# Reshaping a nanobody against a Neptunitalea glutaredoxin domain

The starting design is a 122-residue nanobody that rests its first two binding loops, CDR1 and CDR2, against a glutaredoxin domain-containing protein from Neptunitalea. All structures and binding outcomes here are computed, not measured.

Target sequence: MVAQNLDHANEKIIVYGSSDCHYCIDTKAYLEDRNIAYVFFDIDINEKALKEMLGKLKNAGISLSSVAIPVIDKEGDIFMNDGDFEEFLEKLNQ

Starting nanobody: QVQLQESGGGLVQAGGSLRLSCAKSGRNGLILSMGWFRQAPGKEREFVAAILAIGGGTNYADSVKGRFTILRDKGMNTAYLQMNSLEPEDTAVYYCAASSSETLTLSTVQFWGQGTQVTVSS

Numbering is sequential along each chain, with no antibody scheme. The binder's Lys24 and Arg27 form salt bridges with target Asp44. Binder Asn28 pairs backbone to backbone with target Ile69, and the backbone of binder Gly55 hydrogen-bonds to target Glu47. The binder's Leu30, Leu32 and Ile54 cover a largely hydrophobic surface around target Leu50 and Leu54.

Each mutant is built from, and compared with, the best design so far, called the template.

## Arginine 27 to aspartate

In CDR1, binder Arg27 pairs its positive charge with target Asp44. If you tried aspartate here, what would you anticipate for binding?

Essentially no predicted change, so the template stays. Asp27 loses the salt bridge and only grazes target Cys21, suggesting that the bridge adds little overall.

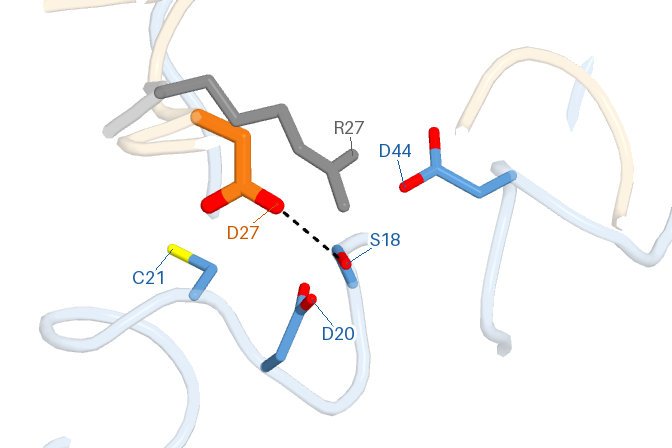
Arginine 27 to aspartate near target Ser18, Asp20, Cys21 and Asp44, with the old side chain gray, the new one orange and target residues blue. Throughout, dashed lines are the polar contacts of just the one model drawn; the description keeps to bonds found in a majority of the models.

## Leucine 32 to phenylalanine

Binder Leu32, in CDR1, rests against target Leu50 and Leu54. Is the phenylalanine mutant predicted to bind more tightly or more loosely?

Far more loosely, and leucine stays. The mutant has no reliable modelled placement, perhaps because the rigid ring cannot fit against the helix as leucine does.

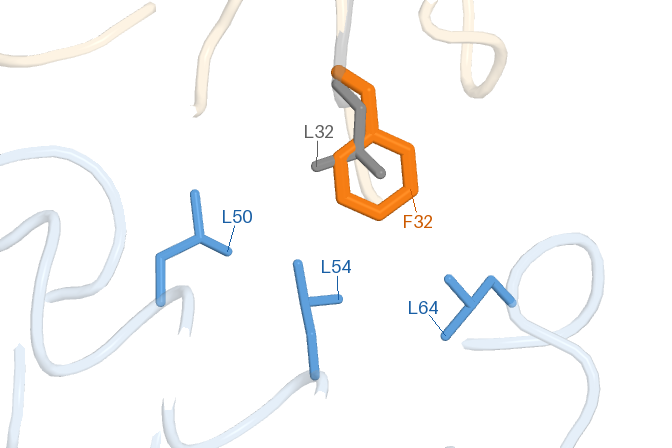
Leucine 32 to phenylalanine, with target Leu50, Leu54 and Leu64.

## Asparagine 28 to serine

Binder Asn28 joins CDR1 to target Ile69, backbone to backbone. Is a serine mutant worth pursuing?

Not for predicted binding, which is about unchanged, so asparagine remains. Ser28 makes the same hydrogen bond, which needs no side-chain atoms and probably explains the tolerance.

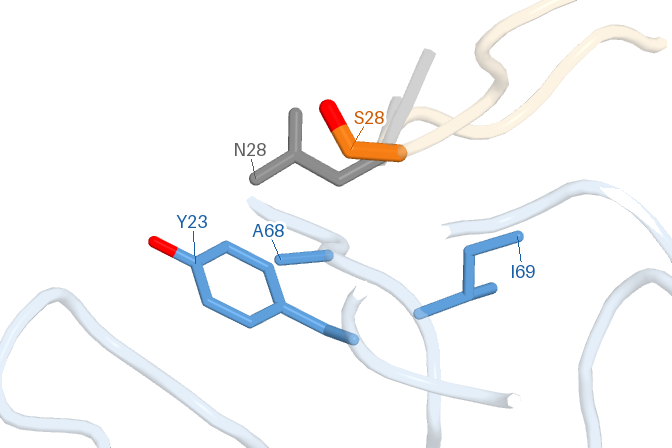
Asparagine 28 to serine, with target Tyr23, Ala68 and Ile69.

## Glycine 55 to tryptophan

In CDR2, the backbone of binder Gly55 bonds to target Glu47. How does binding shift, if at all, with tryptophan?

The prediction shifts downward, and glycine stays. The bond survives, but binder Leu30 loses contact with target Leu54, hinting that the bulky ring disturbs how the nanobody sits.

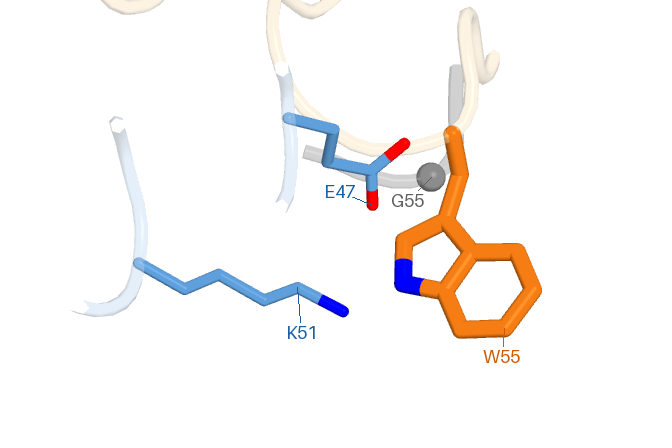
Glycine 55 to tryptophan, with target Glu47 and Lys51.

## Leucine 30 to asparagine

Binder Leu30, in CDR1, nestles among target Leu54, Leu64 and Val67. Is binding lost with asparagine?

Yes, predicted binding declines sharply, and the mutant is dropped. No convincing pose emerges. Burying a polar amide among these hydrophobic side chains is probably costly.

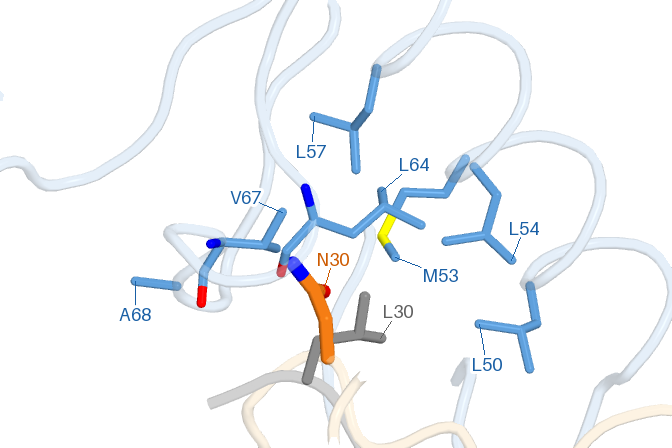
Leucine 30 to asparagine, overlaid on the template's pose, with target Leu50, Met53, Leu54, Leu64 and Val67.

## Glycine 55 to alanine

Binder Gly55 holds target Glu47 through its backbone. Does alanine compromise binding?

No, it roughly matches the template in the prediction, and glycine is retained. Ala55 keeps the bond, so a methyl group seems acceptable where tryptophan's ring is not.

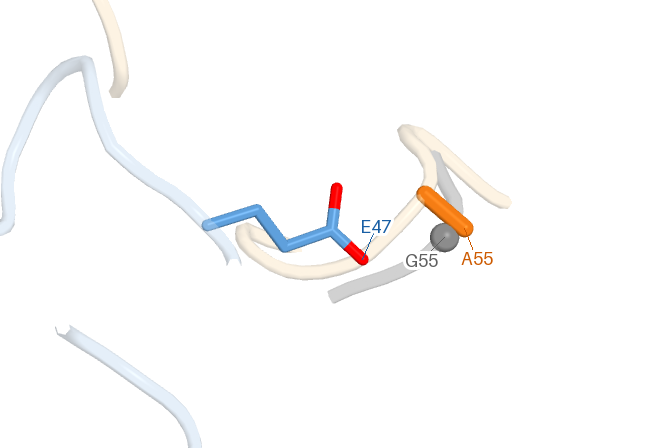
Glycine 55 to alanine, with target Glu47.

## Arginine 27 to asparagine

Binder Arg27 still forms its salt bridge with target Asp44. What would you expect from asparagine?

A predicted improvement, making this the new template. Asn27 hydrogen-bonds to Asp44 and lies against it. A short, neutral amide may fit more neatly than arginine, while offering a hydrogen-bond donor that aspartate's side chain lacks.

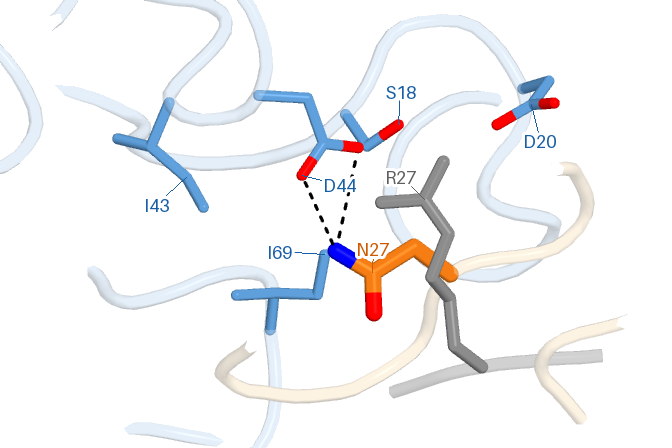
Arginine 27 to asparagine, with target Ser18, Asp20, Ile43, Asp44 and Ile69.

## Leucine 30 to valine

Binder Leu30 contacts target Leu54, Leu64 and Val67. Does valine make a tighter or a looser binder?

Tighter, as modelled, and valine is carried forward. Val30 keeps Leu54 and Val67 but gives up Leu64. A smaller side chain that is still nonpolar may let the loop settle more comfortably.

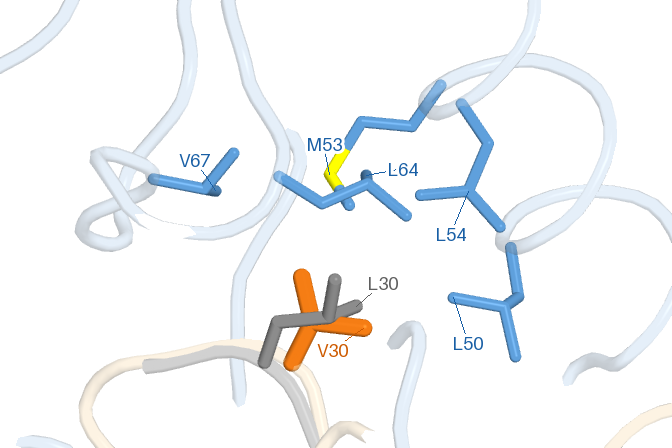
Leucine 30 to valine, with target Leu50, Met53, Leu54, Leu64 and Val67.

## Glycine 29 to arginine

Binder Gly29, in CDR1, only brushes target Ile43, Val67 and Ile69. Is an arginine mutant worth pursuing?

Yes, it is predicted to bind better and becomes the template. Arg29 touches target Val67, Ala68 and Ile69 only lightly. Binder Val30 trades target Leu54 for Met53, and binder Asn27 loses its packing against target Asp44. The loop may be resettling, but these contacts do not clearly explain the gain.

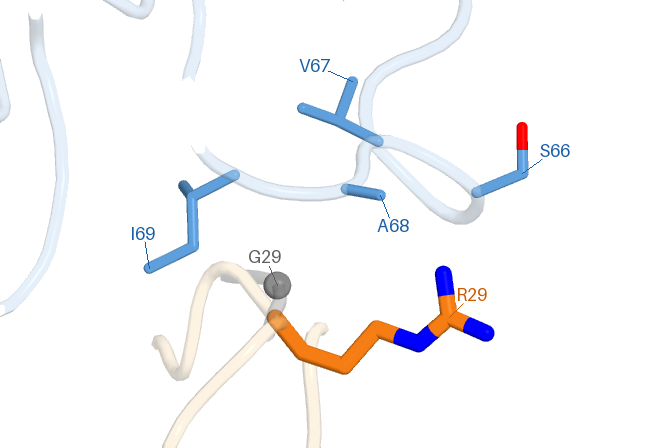
Glycine 29 to arginine, with target Ser66, Val67, Ala68 and Ile69.

## Asparagine 28 to lysine and valine 30 to isoleucine

Binder Asn28 pairs with the backbone of target Ile69, while binder Val30 meets target Met53 and Val67. How does binding shift with lysine at 28 and isoleucine at 30?

Steeply downward in the prediction, so neither is kept. Lys28 retains the bond and adds contact with target Tyr23, while Ile30 adds target Leu54. The larger side chains may crowd the loop, though neither can be blamed individually.

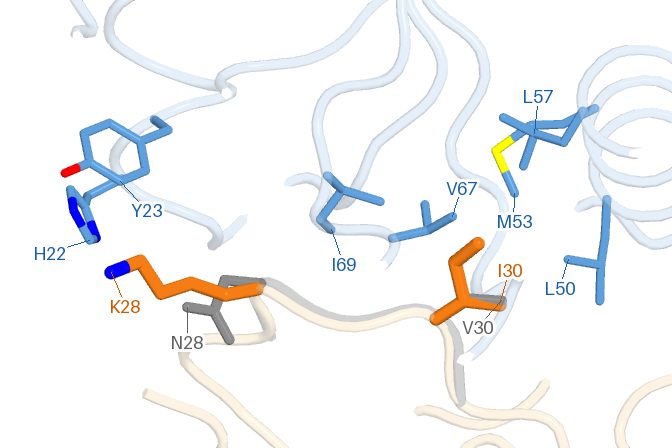
Asparagine 28 to lysine and valine 30 to isoleucine, with target Tyr23, Met53, Val67 and Ile69.

## Alanine 53 to serine

Binder Ala53, in CDR2, grazes target Glu47 and Leu50. Is binding lost with serine?

Yes, predicted binding declines, and alanine stays. Ser53 makes the same faint contacts, which leaves the result unexplained. Its hydroxyl may shed water without gaining a partner.

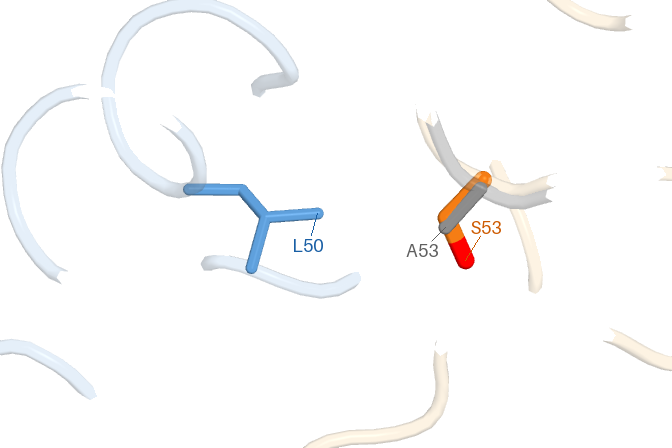
Alanine 53 to serine, with target Leu50.

## Serine 100 to arginine

Binder Ser100, in the third loop, CDR3, has no lasting contact with the target. Does arginine compromise binding?

Yes, severely in the prediction, so the template is unchanged. Arg100 gains a hydrogen bond to the backbone of target Ser65, but accommodating its length and charge may cost more than the bond returns.

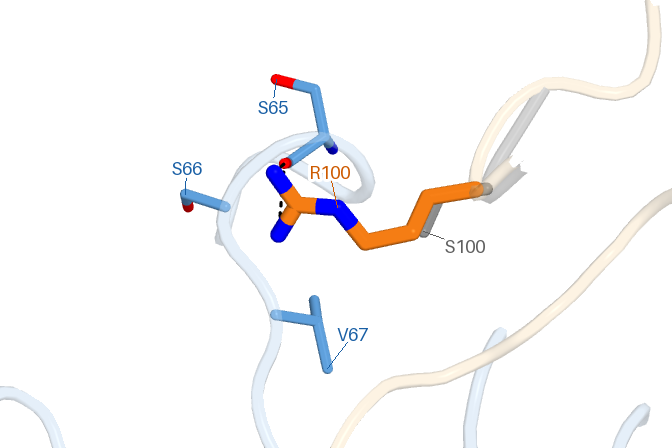
Serine 100 to arginine, with target Ser65, Ser66 and Val67.

## Asparagine 28 to isoleucine

Binder Asn28 holds target Ile69 through the main chain. What outcome would you anticipate with isoleucine?

A predicted decline, so asparagine stays. Ile28 keeps the bond and also leans on target Cys21. Given that serine is tolerated, this spot may prefer a compact polar side chain to a branched, greasy one.

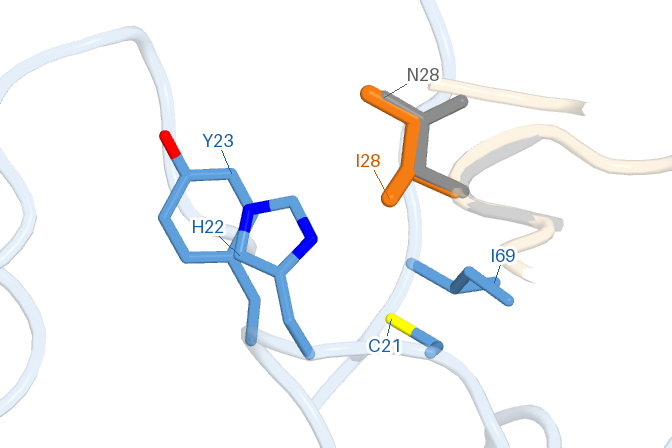
Asparagine 28 to isoleucine, with target Cys21, His22, Tyr23 and Ile69.

## Arginine 29 and leucine 32 to phenylalanine

Binder Arg29 skims target Val67, Ala68 and Ile69, and binder Leu32 now rests on target Leu50. With phenylalanine at both positions, is binding tighter or looser?

It is predicted to be far looser, and the pair is discarded. No dependable pose is found. Phe32 alone does similar damage in the starting design, so this mutant says little about Phe29.

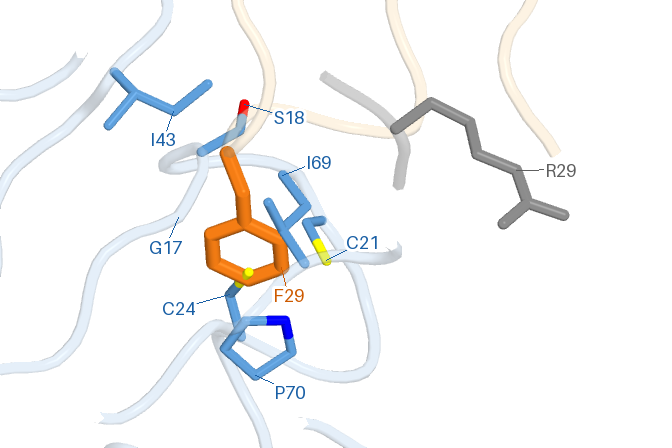
Arginine 29 to phenylalanine, overlaid on the template's pose, with target Ser18, Cys21, Cys24, Ile43, Ile69 and Pro70.

## Glycine 55 to tyrosine

Binder Gly55 still makes its backbone bond to target Glu47. Is a tyrosine mutant worth pursuing?

No, it is predicted to bind worse, and glycine remains. Tyr55 preserves the bond and adds contact with target Lys51. As with tryptophan, a large ring seems to suit this part of CDR2 poorly.

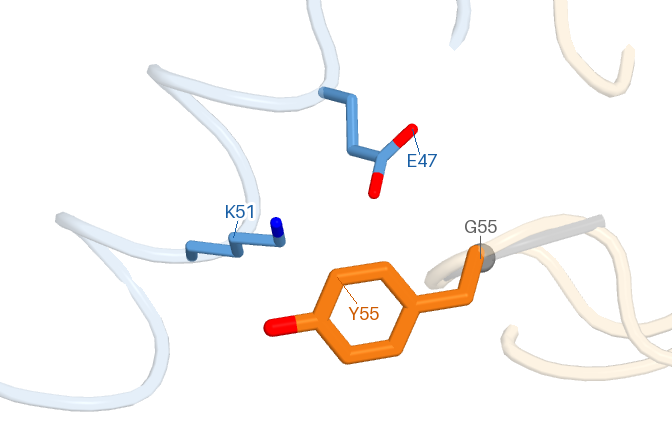
Glycine 55 to tyrosine, with target Glu47 and Lys51.

## Valine 30 and serine 100 to alanine

Binder Val30 sits against target Met53 and Val67, while binder Ser100 has no steady target partner. How does binding shift, if at all, when both become alanine?

The prediction shifts upward, and both substitutions enter the template. Ala30 loses Met53 but stays against Val67 and gains a backbone-to-backbone hydrogen bond with it. Ala100 meets target Ser66, while binder Arg29 now hydrogen-bonds to that serine and rests on target Ala68. Smaller side chains may let the loops approach more closely, though the credit cannot be divided.

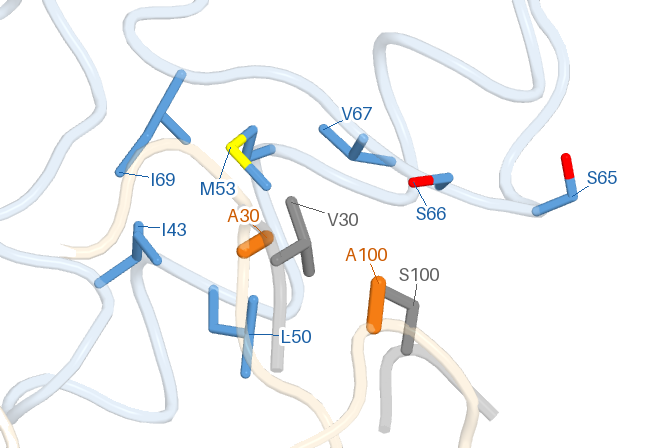
Valine 30 and serine 100 to alanine, with target Met53, Ser65, Ser66, Val67 and Ile69.

## Alanine 53 to serine in the current template

Binder Ala53 remains in light contact with target Glu47 and Leu50. Is binding lost with serine in this setting?

Yes, predicted binding declines, this time sharply, and alanine is kept. The contacts again look unchanged and offer no explanation, but the direction agrees across both templates.

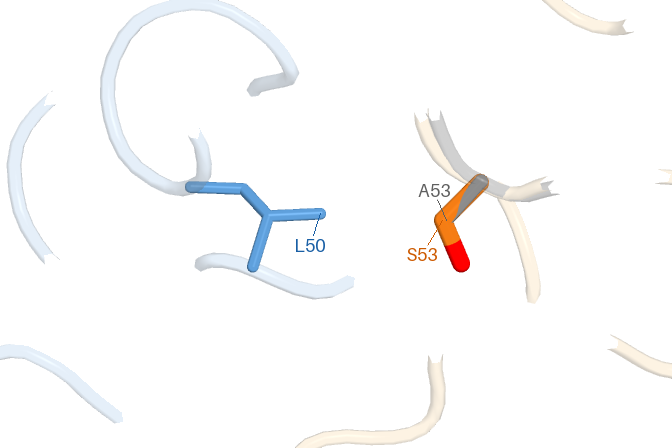
Alanine 53 to serine, beside target Leu50.

## Arginine 29 to phenylalanine

Binder Arg29 hydrogen-bonds to target Ser66 and lies along both Ser66 and Ala68. Does phenylalanine alone compromise binding?

Yes, the predicted loss is large, and arginine stays. The mutant cannot be placed reliably. Phenylalanine's side chain cannot replace arginine's hydrogen bonding, and its rigid ring may not fit where glycine or a flexible arginine can.

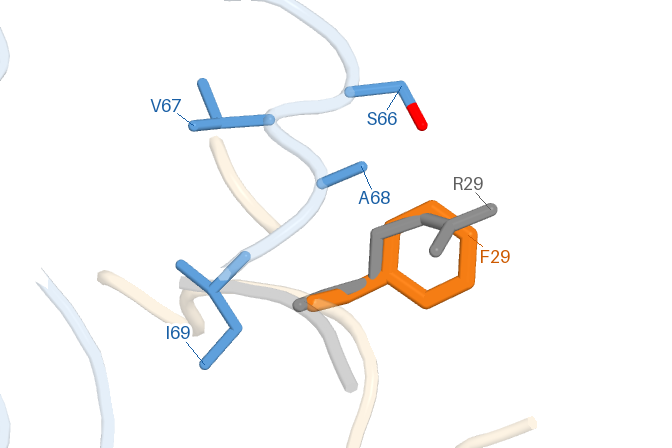
Arginine 29 to phenylalanine, with target Ser66, Val67, Ala68 and Ile69.

## The final design and what the target wants

The best design overall is: QVQLQESGGGLVQAGGSLRLSCAKSGNNRAILSMGWFRQAPGKEREFVAAILAIGGGTNYADSVKGRFTILRDKGMNTAYLQMNSLEPEDTAVYYCAASASETLTLSTVQFWGQGTQVTVSS

It carries arginine 27 to asparagine, glycine 29 to arginine, leucine 30 to alanine and serine 100 to alanine. It is predicted to bind far better than the starting design, with a confidently modelled interface.

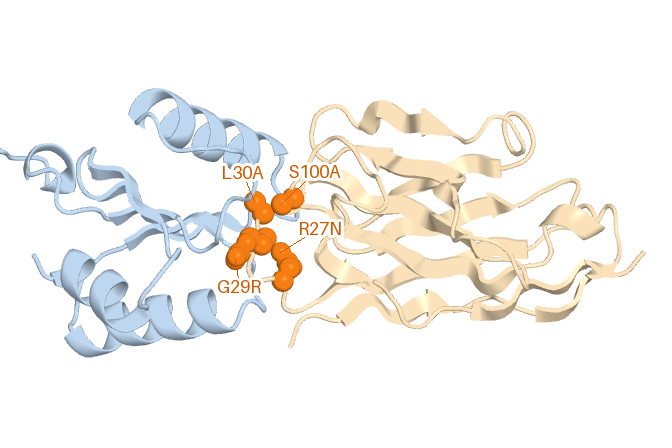
The final complex, with the target pale blue, the binder pale orange and side chains that differ from the start as orange spheres.

The predictions favor a CDR1 that holds the target through its backbone: binder Gly26 bonds to target Asp20, Asn28 to target Ile69, and Ala30 to target Val67. For the binder's side chains, they favor a neutral amide at 27 facing target Asp44, a compact polar residue at 28, arginine at 29 along target Ser66 and Ala68, and small nonpolar residues at 30 and 100.

On the target's helix, binder Leu32 and Ile54 cover Leu50, and the backbone of binder Gly55 bonds to Glu47. Leucine is favored at 32, alanine at 53, and glycine or alanine at 55. The binder's framework adds salt bridges from Lys24 to target Asp44 and from Arg72 to target Glu47, plus a backbone bond from Met76 to target Asp44. These framework positions and Ile54 are untested by substitution.

The predictions argue against aromatic rings at binder positions 29, 32 and 55, isoleucine at 28, asparagine at 30, serine at 53 and arginine at 100. Several larger side chains add contacts yet fare worse, so a close backbone fit appears to matter more here than extra reach.